# Antibody variants against the antirepressor AbbA

The target is the antirepressor AbbA from Bacillaceae.

Target sequence (residues cited without a prefix): MEKTKNDLLLSETEKDLLLEVLISQNYVKELVSCEITDIECGVKKTEEARIKKLNDLFDRIVDAGL

Starting antibody Fv (heavy chain H: and light chain L:, each numbered sequentially): VH: QVQLVQSGAEVKKPGASVKVSCKASGYIITYYITNWMRQAPGQGLEWMGWIHKRLGKPTYADKFQGRVTFTLDTSISTAYMELSRLRSDDTAVYYCARRDHKEGAFAYWGQGTLVTVSS VL: DVVMTQSPLSLPVTLGQPASISCRSSQSLLYSDGDSLLHWYLQKPGQSPQLLIYLASNRASGVPDRFSGSGSGTDFTLKISRVEAEDVGVYYCMQNIQLPVTFGQGTKLEIK

The predicted pose of the binder on its target:
């Protein structure tokens, strides 16, 4: 039997709801920080462009008070 | 183009402190974790911990907790490692290093700083 | 802590001969994406460590193709197909699956 990952396709409305929940729980800064940390500790690997985007996103989150 | 340049060799007495600098060029130091390793003469490599400006407080390996402090001066792109209450078995070459994000490995190392602790 | 065990610790080799270095971890280094988080470094005499092999089998930039890595999980091997004079130094494996990051004891390669 071939093993496949679960694919979850979110509607635009579901994406908005998920973002609202993450903001209301004050998780957005911590989640982005955890992703950056996993990359910087060498557990996750990524392209240089993506880590730069993550750092820029983190800065925007902090500037917005989230 | 990424380069890490460390401060020069130091000779210290037991009980003193030492502060080693690591100047980064070719990248934005606040976007990367700076790691610190050491190597006693004739011995292997030992990870001491890391610092990242944005990710909160430094992480220290348990062996060094309470004796080591990592700091950054972002205005001059420089990381610092300070080790206090030096003992003779702290005699080692100290390295700063940074990972490559596609490899996940330490691709960039400073040249090393010899710290000699002797009475 | 993950214990990394290298063998041999001393490896005298005749120029042009192959060399093989073993590294064993006390825990699996296999990450959920299928990569083994195991890296190899060479420290030439008087120099900083330099990356040779990342993620068990990938050569770092500028590393000659006489160097190869293999293995997965807990058992890893670094091979040099024909040893050259500039290959002298100490070889370290390093695990990155969990903190603290840990290195093998090192294998000192010498020309006999």
């Amino acid at each position: 039997m071939e093993k496949t990952k679960n694919d979850l396709l979110l509607s635009e409305t579901e994406k908005d709801l998920l973002l609202e929940v993450l903001i209301s729980q004050n998780y957005v800064k911590e989640l982005v920080s955890c992703e950056i940390t996993d990359i910087e500790c060498g557990v996750k690997k990524t392209e240089e462009a993506r880590i730069k985007k993550l750092n820029d996103l983190f800065d925007r989150i902090v500037d917005a008070g989230l | 183009q990424v380069q890490l340049v460390q401060s020069g060799a130091e000779v210290k007495k037991p009980g003193a402190s030492v502060k080693v600098s690591c100047k980064a060029s070719g990248y934005i130091i606040t976007y990367y974790i700076t790691n610190w390793m050491r190597q006693a003469p004739g011995q292997g490599l030992e990870w001491m911990g890391w610092i990242h400006k944005r990710l909160g407080k430094p992480t220290y390996a348990d062996k060094f907790q309470g004796r080591v402090t990592f700091t950054l001066d972002t205005s001059i792109s420089t990381a610092y490692m300070e080790l206090s209450r030096l003992r003779s078995d702290d005699t080692a070459v100290y390295y700063c290093a940074r990972r490559d994000h596609k490899e996940g490995a330490f691709a960039y190392w400073g040249q090393g700083t010899l710290v000699t602790v002797s009475s | 802590d993950v214990v990394m065990t290298q063998s041999p610790l001393s490896l005298p080799v005749t120029l042009g001969q192959p060399a093989s270095i073993s590294c064993r971890s006390s825990q699996s280094l296999l990450y959920s994406d299928g990569d083994s988080l195991l890296h190899w470094y060479l420290q030439k005499p008087g120099q900083s460590p330099q990356l040779l092999i990342y993620l068990a089998s990938n050569r770092a930039s500028g590393v000659p193709d006489r160097f190869s890595g293999s293995g997965s999980g807990t058992d890893f091997t670094l091979k040099i197909s024909r040893v050259e004079a500039e290959d002298v130094g100490v070889y370290y494996c390093m695990q990155n699956i969990q903190l603290p990051v840990t290195f093998g004891q090192g294998t000192k390669l010498e020309i006999k």

All structures and binding effects described here are computed predictions, not measurements.

## 1. H:Y32H

In CDR-H1, H:Tyr32 lies against the target's Glu40 and hydrogen-bonds to its Glu48. Is histidine here harmful or helpful?

Prediction: Helpful, apparently, and this variant replaces the starting design as the reference. H:His32 hydrogen-bonds to Glu40 and touches Ile51, while H:Arg98 gains a salt bridge to Glu48. The smaller ring may bring its polar atoms into better register with Glu40.

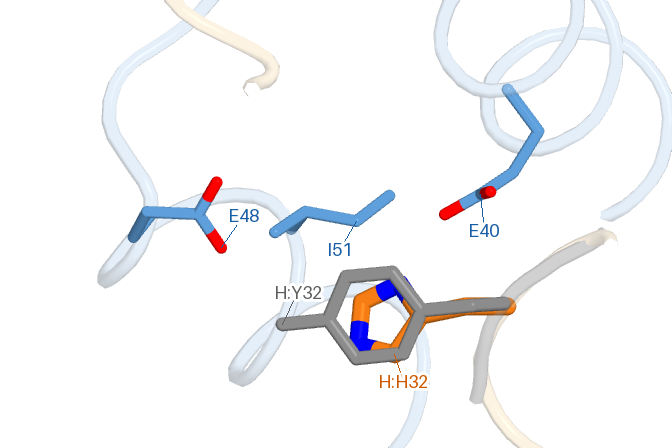
H:Y32H beside Glu40, Glu48 and Ile51, with the old side chain gray, the new one orange and target residues blue. Dashes in these pictures mark polar contacts in a single prediction; the text goes by what most predictions agree on, which may be fewer bonds.

## 2. H:K102R

H:Lys102 in CDR-H3 has a salt bridge to Glu47 and a backbone hydrogen bond with Thr46. Does arginine give AbbA a stronger or weaker partner than the reference?

Prediction: An equivalent one, so the reference stands. Arginine reproduces these contacts, suggesting that either long, positive side chain serves.

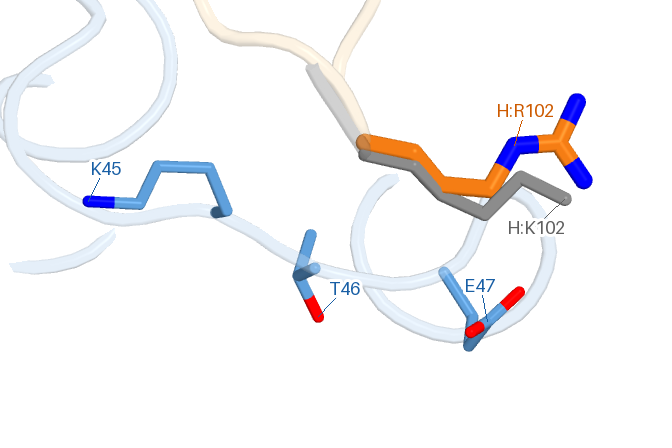
H:K102R beside Lys45, Thr46 and Glu47.

## 3. H:R99I

H:Arg99 in CDR-H3 hydrogen-bonds to the backbone of Glu40 and Cys41 and touches Gly42. How does isoleucine affect recognition of AbbA?

Prediction: Recognition improves, and this becomes the reference. H:Ile99 rests against Glu40 and Cys41 without those hydrogen bonds. H:His52 gains contact with Ile36 and Asn55, although H:Arg98 loses its salt bridge. A compact, nonpolar side chain may fit more easily between this helix end and the surrounding binder residues.

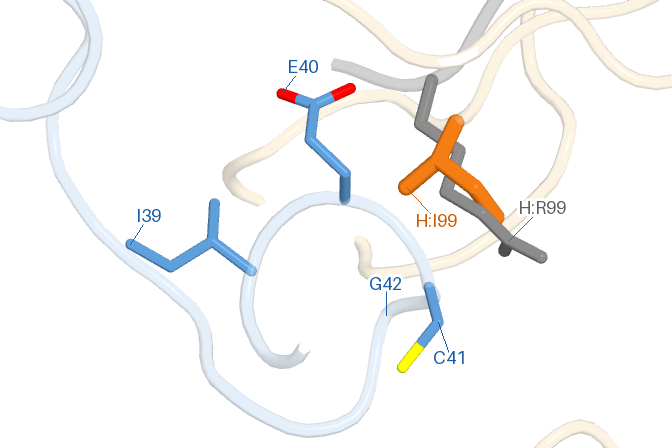
H:R99I beside Glu40, Cys41 and Gly42.

## 4. H:H101S

H:His101 in CDR-H3 pairs backbones with Thr46, hydrogen-bonds to Glu48 and touches Glu47 and Ile51. Does serine weaken or strengthen the association?

Prediction: It strengthens it, and the mutation is carried forward. H:Ser101 gives up Glu47 and Glu48, keeps the backbone pairing and Ile51 contact, and adds a hydrogen bond to the Thr46 backbone. Its short hydroxyl side chain probably suits the close approach of this target loop.

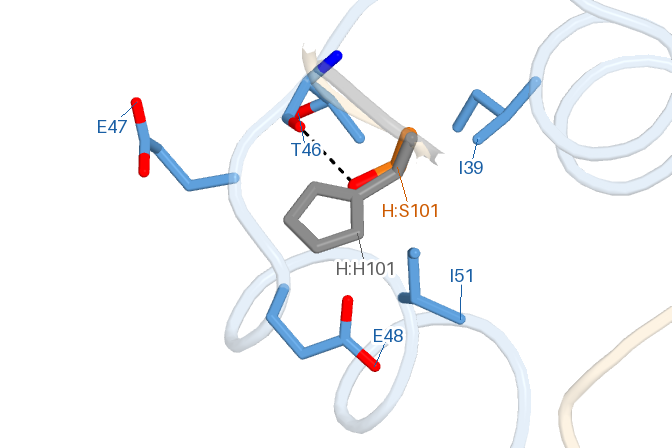
H:H101S beside Thr46, Glu47, Glu48 and Ile51.

## 5. H:R54N

H:Arg54 in CDR-H2 forms a salt bridge with Asp59, hydrogen-bonds to Asn55 and leans on Phe58. Choose one label for asparagine: beneficial, detrimental or neutral.

Prediction: Strongly detrimental, so the reference stands. H:Asn54 touches Phe58 and hydrogen-bonds to Asp59, but the salt bridge and Asn55 bond disappear. With the loop otherwise unchanged, the shorter, neutral side chain seems unable to replace them.

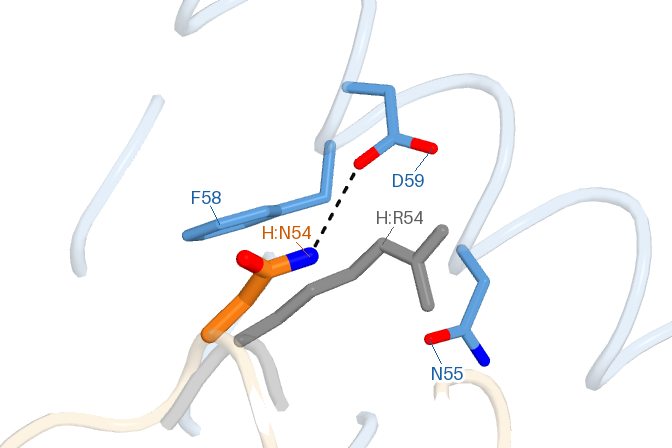
H:R54N beside Asn55, Phe58 and Asp59.

## 6. H:I99R

H:Ile99 sits against Glu40 and Cys41. Is a return to arginine expected to gain, preserve or sacrifice binding strength?

Prediction: Strength is sacrificed, and isoleucine stays. Arginine recovers its hydrogen bonds to the Glu40 and Cys41 backbone, but H:His32 and H:Ser101 lose Ile51, and the serine loses its added Thr46 bond. Accommodating arginine appears to unsettle its neighbours.

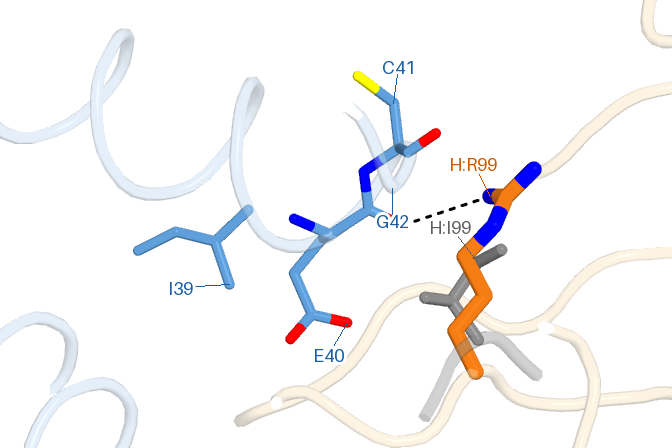
H:I99R beside Glu40, Cys41 and Gly42.

## 7. H:I33A + H:I99R

H:Ile33 in CDR-H1 touches Glu40 and hydrogen-bonds to it through its own backbone, while H:Ile99 touches Glu40 and Cys41. Is replacing them with alanine and arginine, respectively, harmful or helpful?

Prediction: Neither, apparently, and the reference is unchanged. H:Ala33 keeps the Glu40 contacts, and H:Arg99 again bonds to the target backbone. H:Trp50 and H:His52 now meet Glu40, while H:His32 loses it. Since H:I99R alone is unfavorable, alanine seems to offset its cost, perhaps by making room.

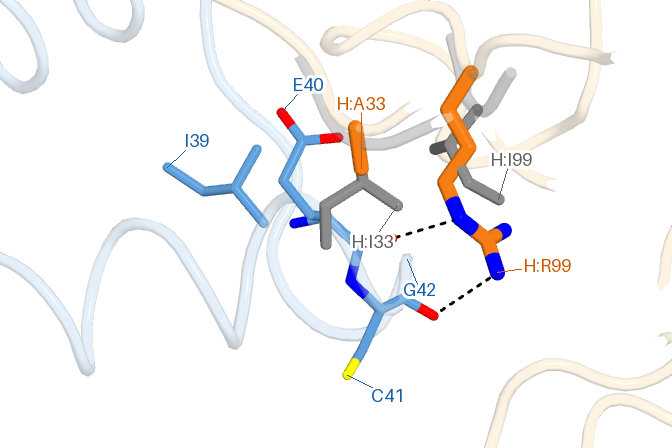
H:I33A + H:I99R beside Glu40, Cys41 and Gly42.

## 8. H:I33H

H:Ile33 holds Glu40 through close contact and a backbone hydrogen bond. Does histidine make the antibody a stronger or weaker partner?

Prediction: A far weaker one, so isoleucine remains. H:His33 retains Glu40 and reaches Thr37, but H:His32 loses Ile51, H:His52 loses Ile36 and H:Arg54 loses its Asn55 hydrogen bond. The wider ring may push neighbouring residues out of position.

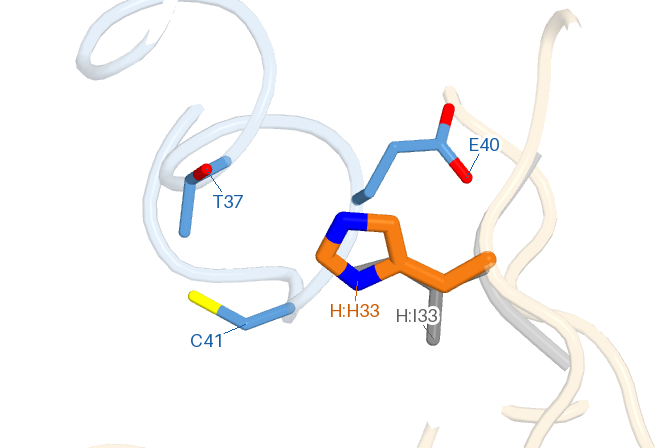
H:I33H beside Thr37, Glu40 and Cys41.

## 9. L:D33Y

L:Asp33 in CDR-L1 forms a salt bridge with Lys45 in the target loop. What does tyrosine do to recognition?

Prediction: Recognition suffers, and aspartate is retained. L:Tyr33 instead touches Lys3 and Lys5 and hydrogen-bonds to the Lys3 backbone. These contacts near the target's N-terminus probably cannot repay the lost charge pair.

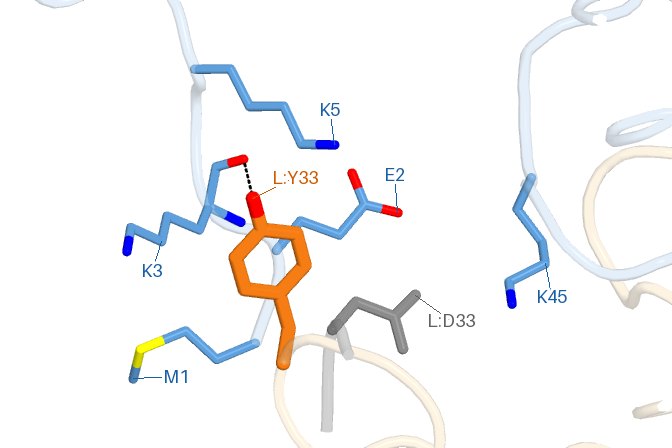
L:D33Y beside Lys3, Lys5 and Lys45.

## 10. H:I33A + H:S101Y

H:Ile33 contacts Glu40, while H:Ser101 bonds to Thr46 and touches Ile51. Do alanine and tyrosine in their places weaken or strengthen the association?

Prediction: They do neither, so the reference stands. H:Ala33 retains Glu40. H:Tyr101 keeps the Thr46 backbone pairing, spreads across Ile39, Glu48 and Ile51, and hydrogen-bonds to Glu40, while H:His32 loses Glu40 and Ile51. Gains and losses may cancel, though the mutations' separate effects are unresolved.

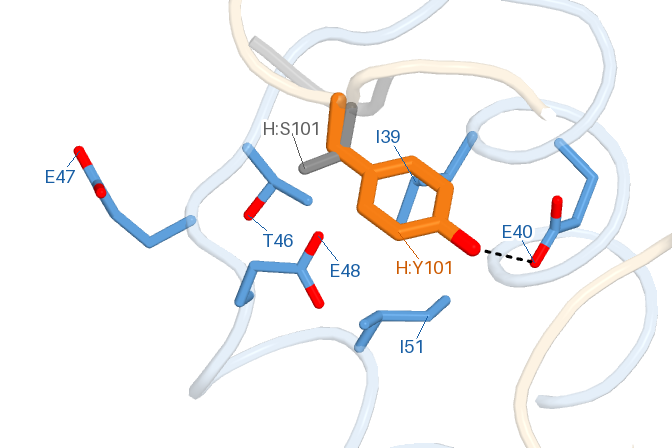
H:S101Y beside Ile39, Glu40, Thr46, Glu48 and Ile51.

## 11. H:R54I

H:Arg54 engages Asn55, Phe58 and Asp59 along a target helix. Which label fits isoleucine: beneficial, detrimental or neutral?

Prediction: Detrimental by a wide margin, and the reference holds. H:Ile54 keeps only Phe58, and H:Tyr31 and H:His52 lose hydrogen bonds to Asn55. The likely problem is that a hydrocarbon side chain offers Asn55 and Asp59 no polar partner.

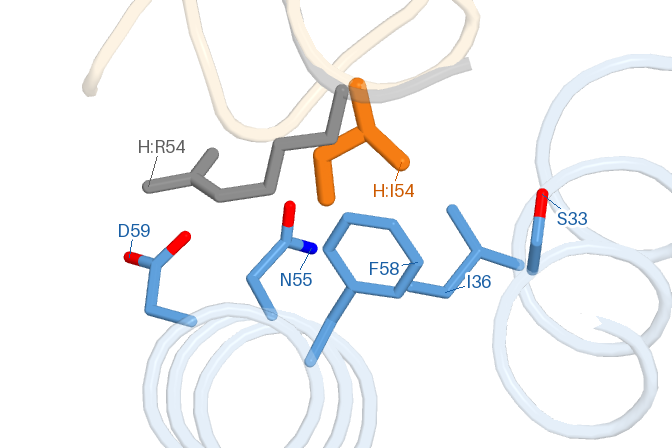
H:R54I beside Asn55, Phe58 and Asp59.

## 12. H:H32K

H:His32 hydrogen-bonds to Glu40 and rests against Ile51. Does lysine gain, preserve or sacrifice modelled binding strength?

Prediction: It sacrifices strength, so histidine stays. H:Lys32 forms salt bridges with Glu40 and Glu48, but neither it nor H:Ser101 touches Ile51. The ring's fit may matter more here than complementary charge.

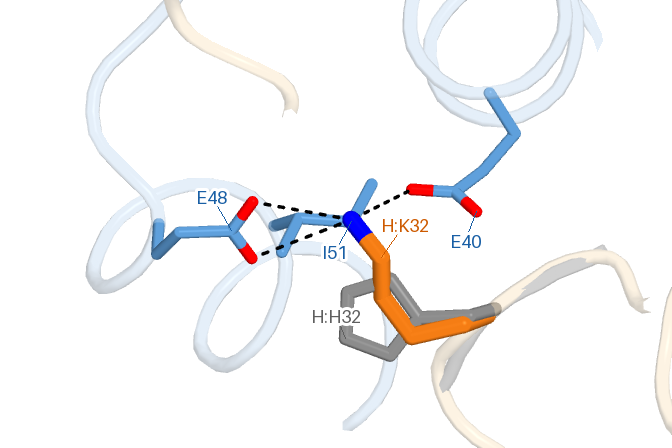
H:H32K beside Glu40, Glu48 and Ile51.

## 13. H:R54N + H:P58I

H:Arg54 contacts Asn55, Phe58 and Asp59, whereas H:Pro58, also in CDR-H2, has no lasting contact with AbbA. Is changing them to asparagine and isoleucine harmful or helpful?

Prediction: Helpful, apparently, and both mutations enter the reference. H:Asn54 hydrogen-bonds to Asn55 and Asp59, H:Leu55 reaches Phe58, H:Lys57 bonds to Ser33 and H:Tyr31 bonds to Asp59. H:Ile58 itself stays off the target, yet it is the only difference from variant 5. Replacing the rigid proline may let the loop settle into a shape that suits asparagine.

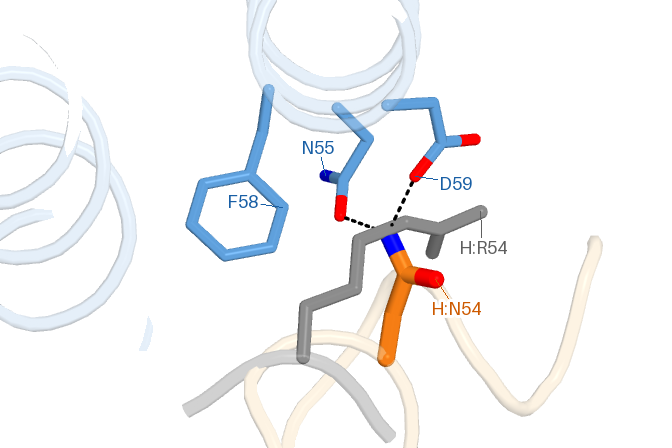
H:R54N beside Asn55, Phe58 and Asp59.

## 14. L:N96R

L:Asn96 in CDR-L3 hydrogen-bonds to the Cys41 backbone. Does arginine offer AbbA a stronger or weaker partner?

Prediction: A weaker one, and asparagine is kept. L:Arg96 preserves the bond and also lies against Cys41, while H:Ser101 exchanges its Ile51 contact for a hydrogen bond to Glu48. The added bulk may shift CDR-H3.

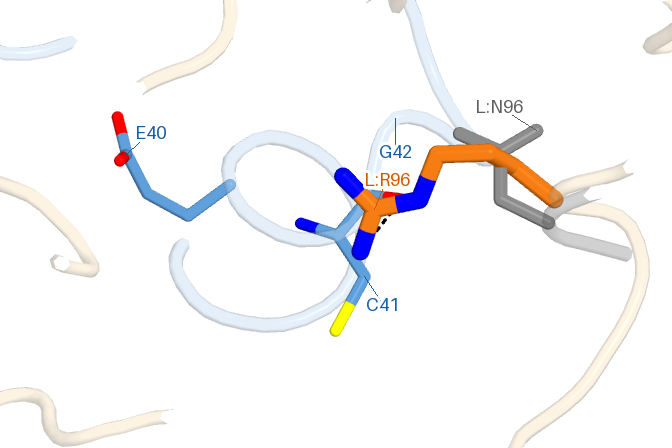
L:N96R beside Glu40, Cys41 and Gly42.

## 15. H:N54R + L:N96Q

H:Asn54 bonds to Asn55 and Asp59, and L:Asn96 to the Cys41 backbone. How does recognition respond to arginine and glutamine, respectively?

Prediction: Recognition suffers, so neither is adopted. H:Arg54 bonds to Asn55 and restores the Asp59 salt bridge, while L:Gln96 keeps the Cys41 bond and touches Gly42. However, H:Tyr31 loses its Asp59 bond, H:His32 loses Ile51 and H:Ile99 loses Glu40. These losses may explain the result, which cannot be assigned to either mutation alone.

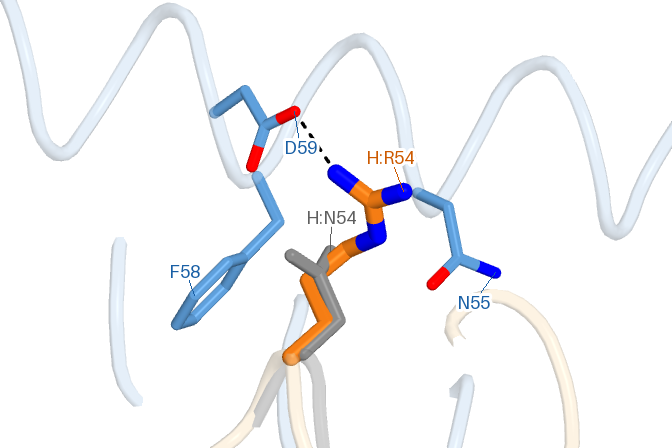
H:N54R beside Asn55, Phe58 and Asp59.

## 16. H:I99G + H:S101Y

H:Ile99 meets Glu40 and Cys41, and H:Ser101 meets Thr46 and Ile51. Does substituting glycine and tyrosine weaken or strengthen the association?

Prediction: It weakens it, leaving the reference in place. H:Tyr101 makes the same broad contacts as in variant 10, but H:Gly99 has no stable hold on the target, and H:Tyr31 loses interactions with Lys52, Asn55 and Asp56. Lost packing and a more flexible loop are plausible causes, although tyrosine could also contribute.

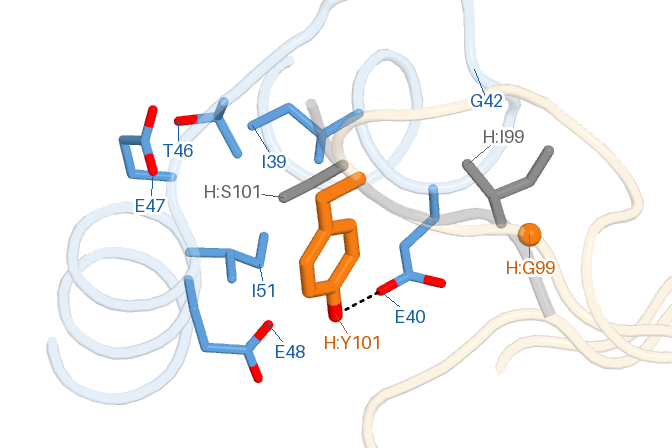
H:I99G + H:S101Y beside Ile39, Glu40, Thr46 and Ile51.

## 17. H:Y31E

H:Tyr31 in CDR-H1 touches Lys52, bonds to Asn55 through its own backbone, and hydrogen-bonds to Asp56 and Asp59. Is glutamate beneficial, detrimental or neutral?

Prediction: Neutral, and tyrosine stays. H:Glu31 keeps the Asn55 bond and forms a salt bridge with Lys52, but brings negative charge close to Asp56 and Asp59. Attraction and repulsion probably balance.

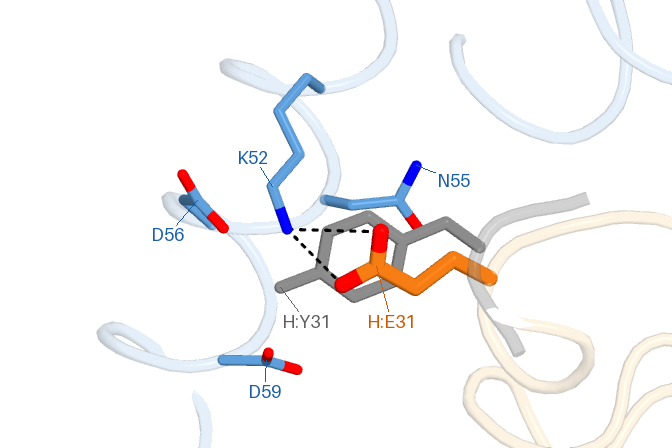
H:Y31E beside Lys52, Asn55, Asp56 and Asp59.

## 18. H:H52T

H:His52 in CDR-H2 lies against Ile36. Is computed binding strength gained, preserved or sacrificed with threonine?

Prediction: Much strength is sacrificed, so histidine remains. H:Thr52 loses Ile36 and only grazes Glu40. H:His32 also loses Ile51, although H:Leu55 gains Thr37. Threonine is probably too short to fill the ring's space against the helix.

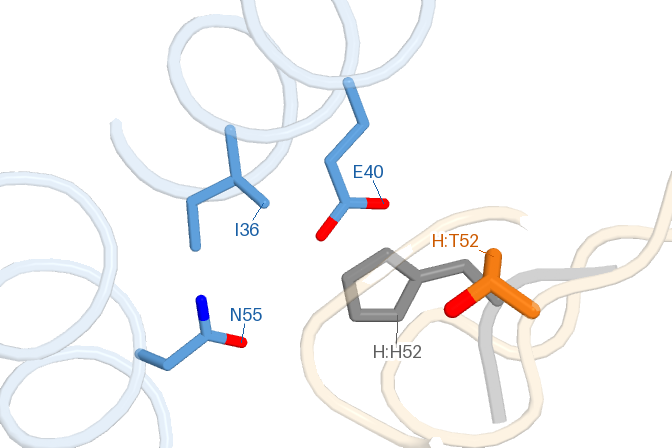
H:H52T beside Ile36, Glu40 and Asn55.

## What AbbA wants from a binder

The best design is variant 13, which carries H:Y32H + H:R54N + H:P58I + H:R99I + H:H101S. It is predicted to bind far better than the starting antibody, and its interface is modelled with confidence.

Final sequence: VH: QVQLVQSGAEVKKPGASVKVSCKASGYIITYHITNWMRQAPGQGLEWMGWIHKNLGKITYADKFQGRVTFTLDTSISTAYMELSRLRSDDTAVYYCARIDSKEGAFAYWGQGTLVTVSS VL: DVVMTQSPLSLPVTLGQPASISCRSSQSLLYSDGDSLLHWYLQKPGQSPQLLIYLASNRASGVPDRFSGSGSGTDFTLKISRVEAEDVGVYYCMQNIQLPVTFGQGTKLEIK

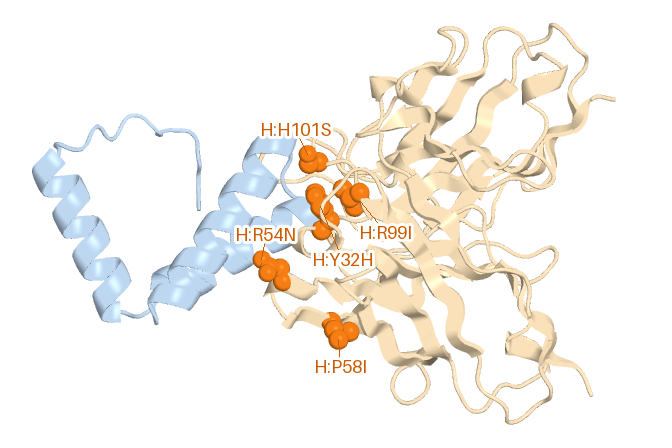
The whole final complex, with AbbA pale blue, the binder pale orange and side chains that differ from the start as orange spheres.

Around the target helix bearing Ile36, Glu40 and Cys41, the predictions favor close fit over added charge. H:His32 spans Glu40 and Ile51, H:His52 supplies a ring against Ile36, and H:Ile33 and H:Ile99 provide compact nonpolar side chains.

Along the target loop, they favor the small, polar H:Ser101 at Thr46, the short amide of L:Asn96 at neighbouring Cys41, and the acidic L:Asp33 opposite Lys45. Lysine and arginine serve about equally at H:102, facing Glu47. Asn55 and Asp59 call for a polar partner at H:54, preferably arginine when H:58 is proline, with asparagine plus H:Ile58 the best combination tried.

The predictions argue against histidine at H:33, threonine at H:52, a nonpolar side chain at H:54 and tyrosine in place of L:Asp33. They also disfavor introducing a long, positive side chain on its own at H:32, H:99 or L:96. Each of those charged substitutions costs contact with Ile51, so any new interaction is best weighed against what its neighbours give up.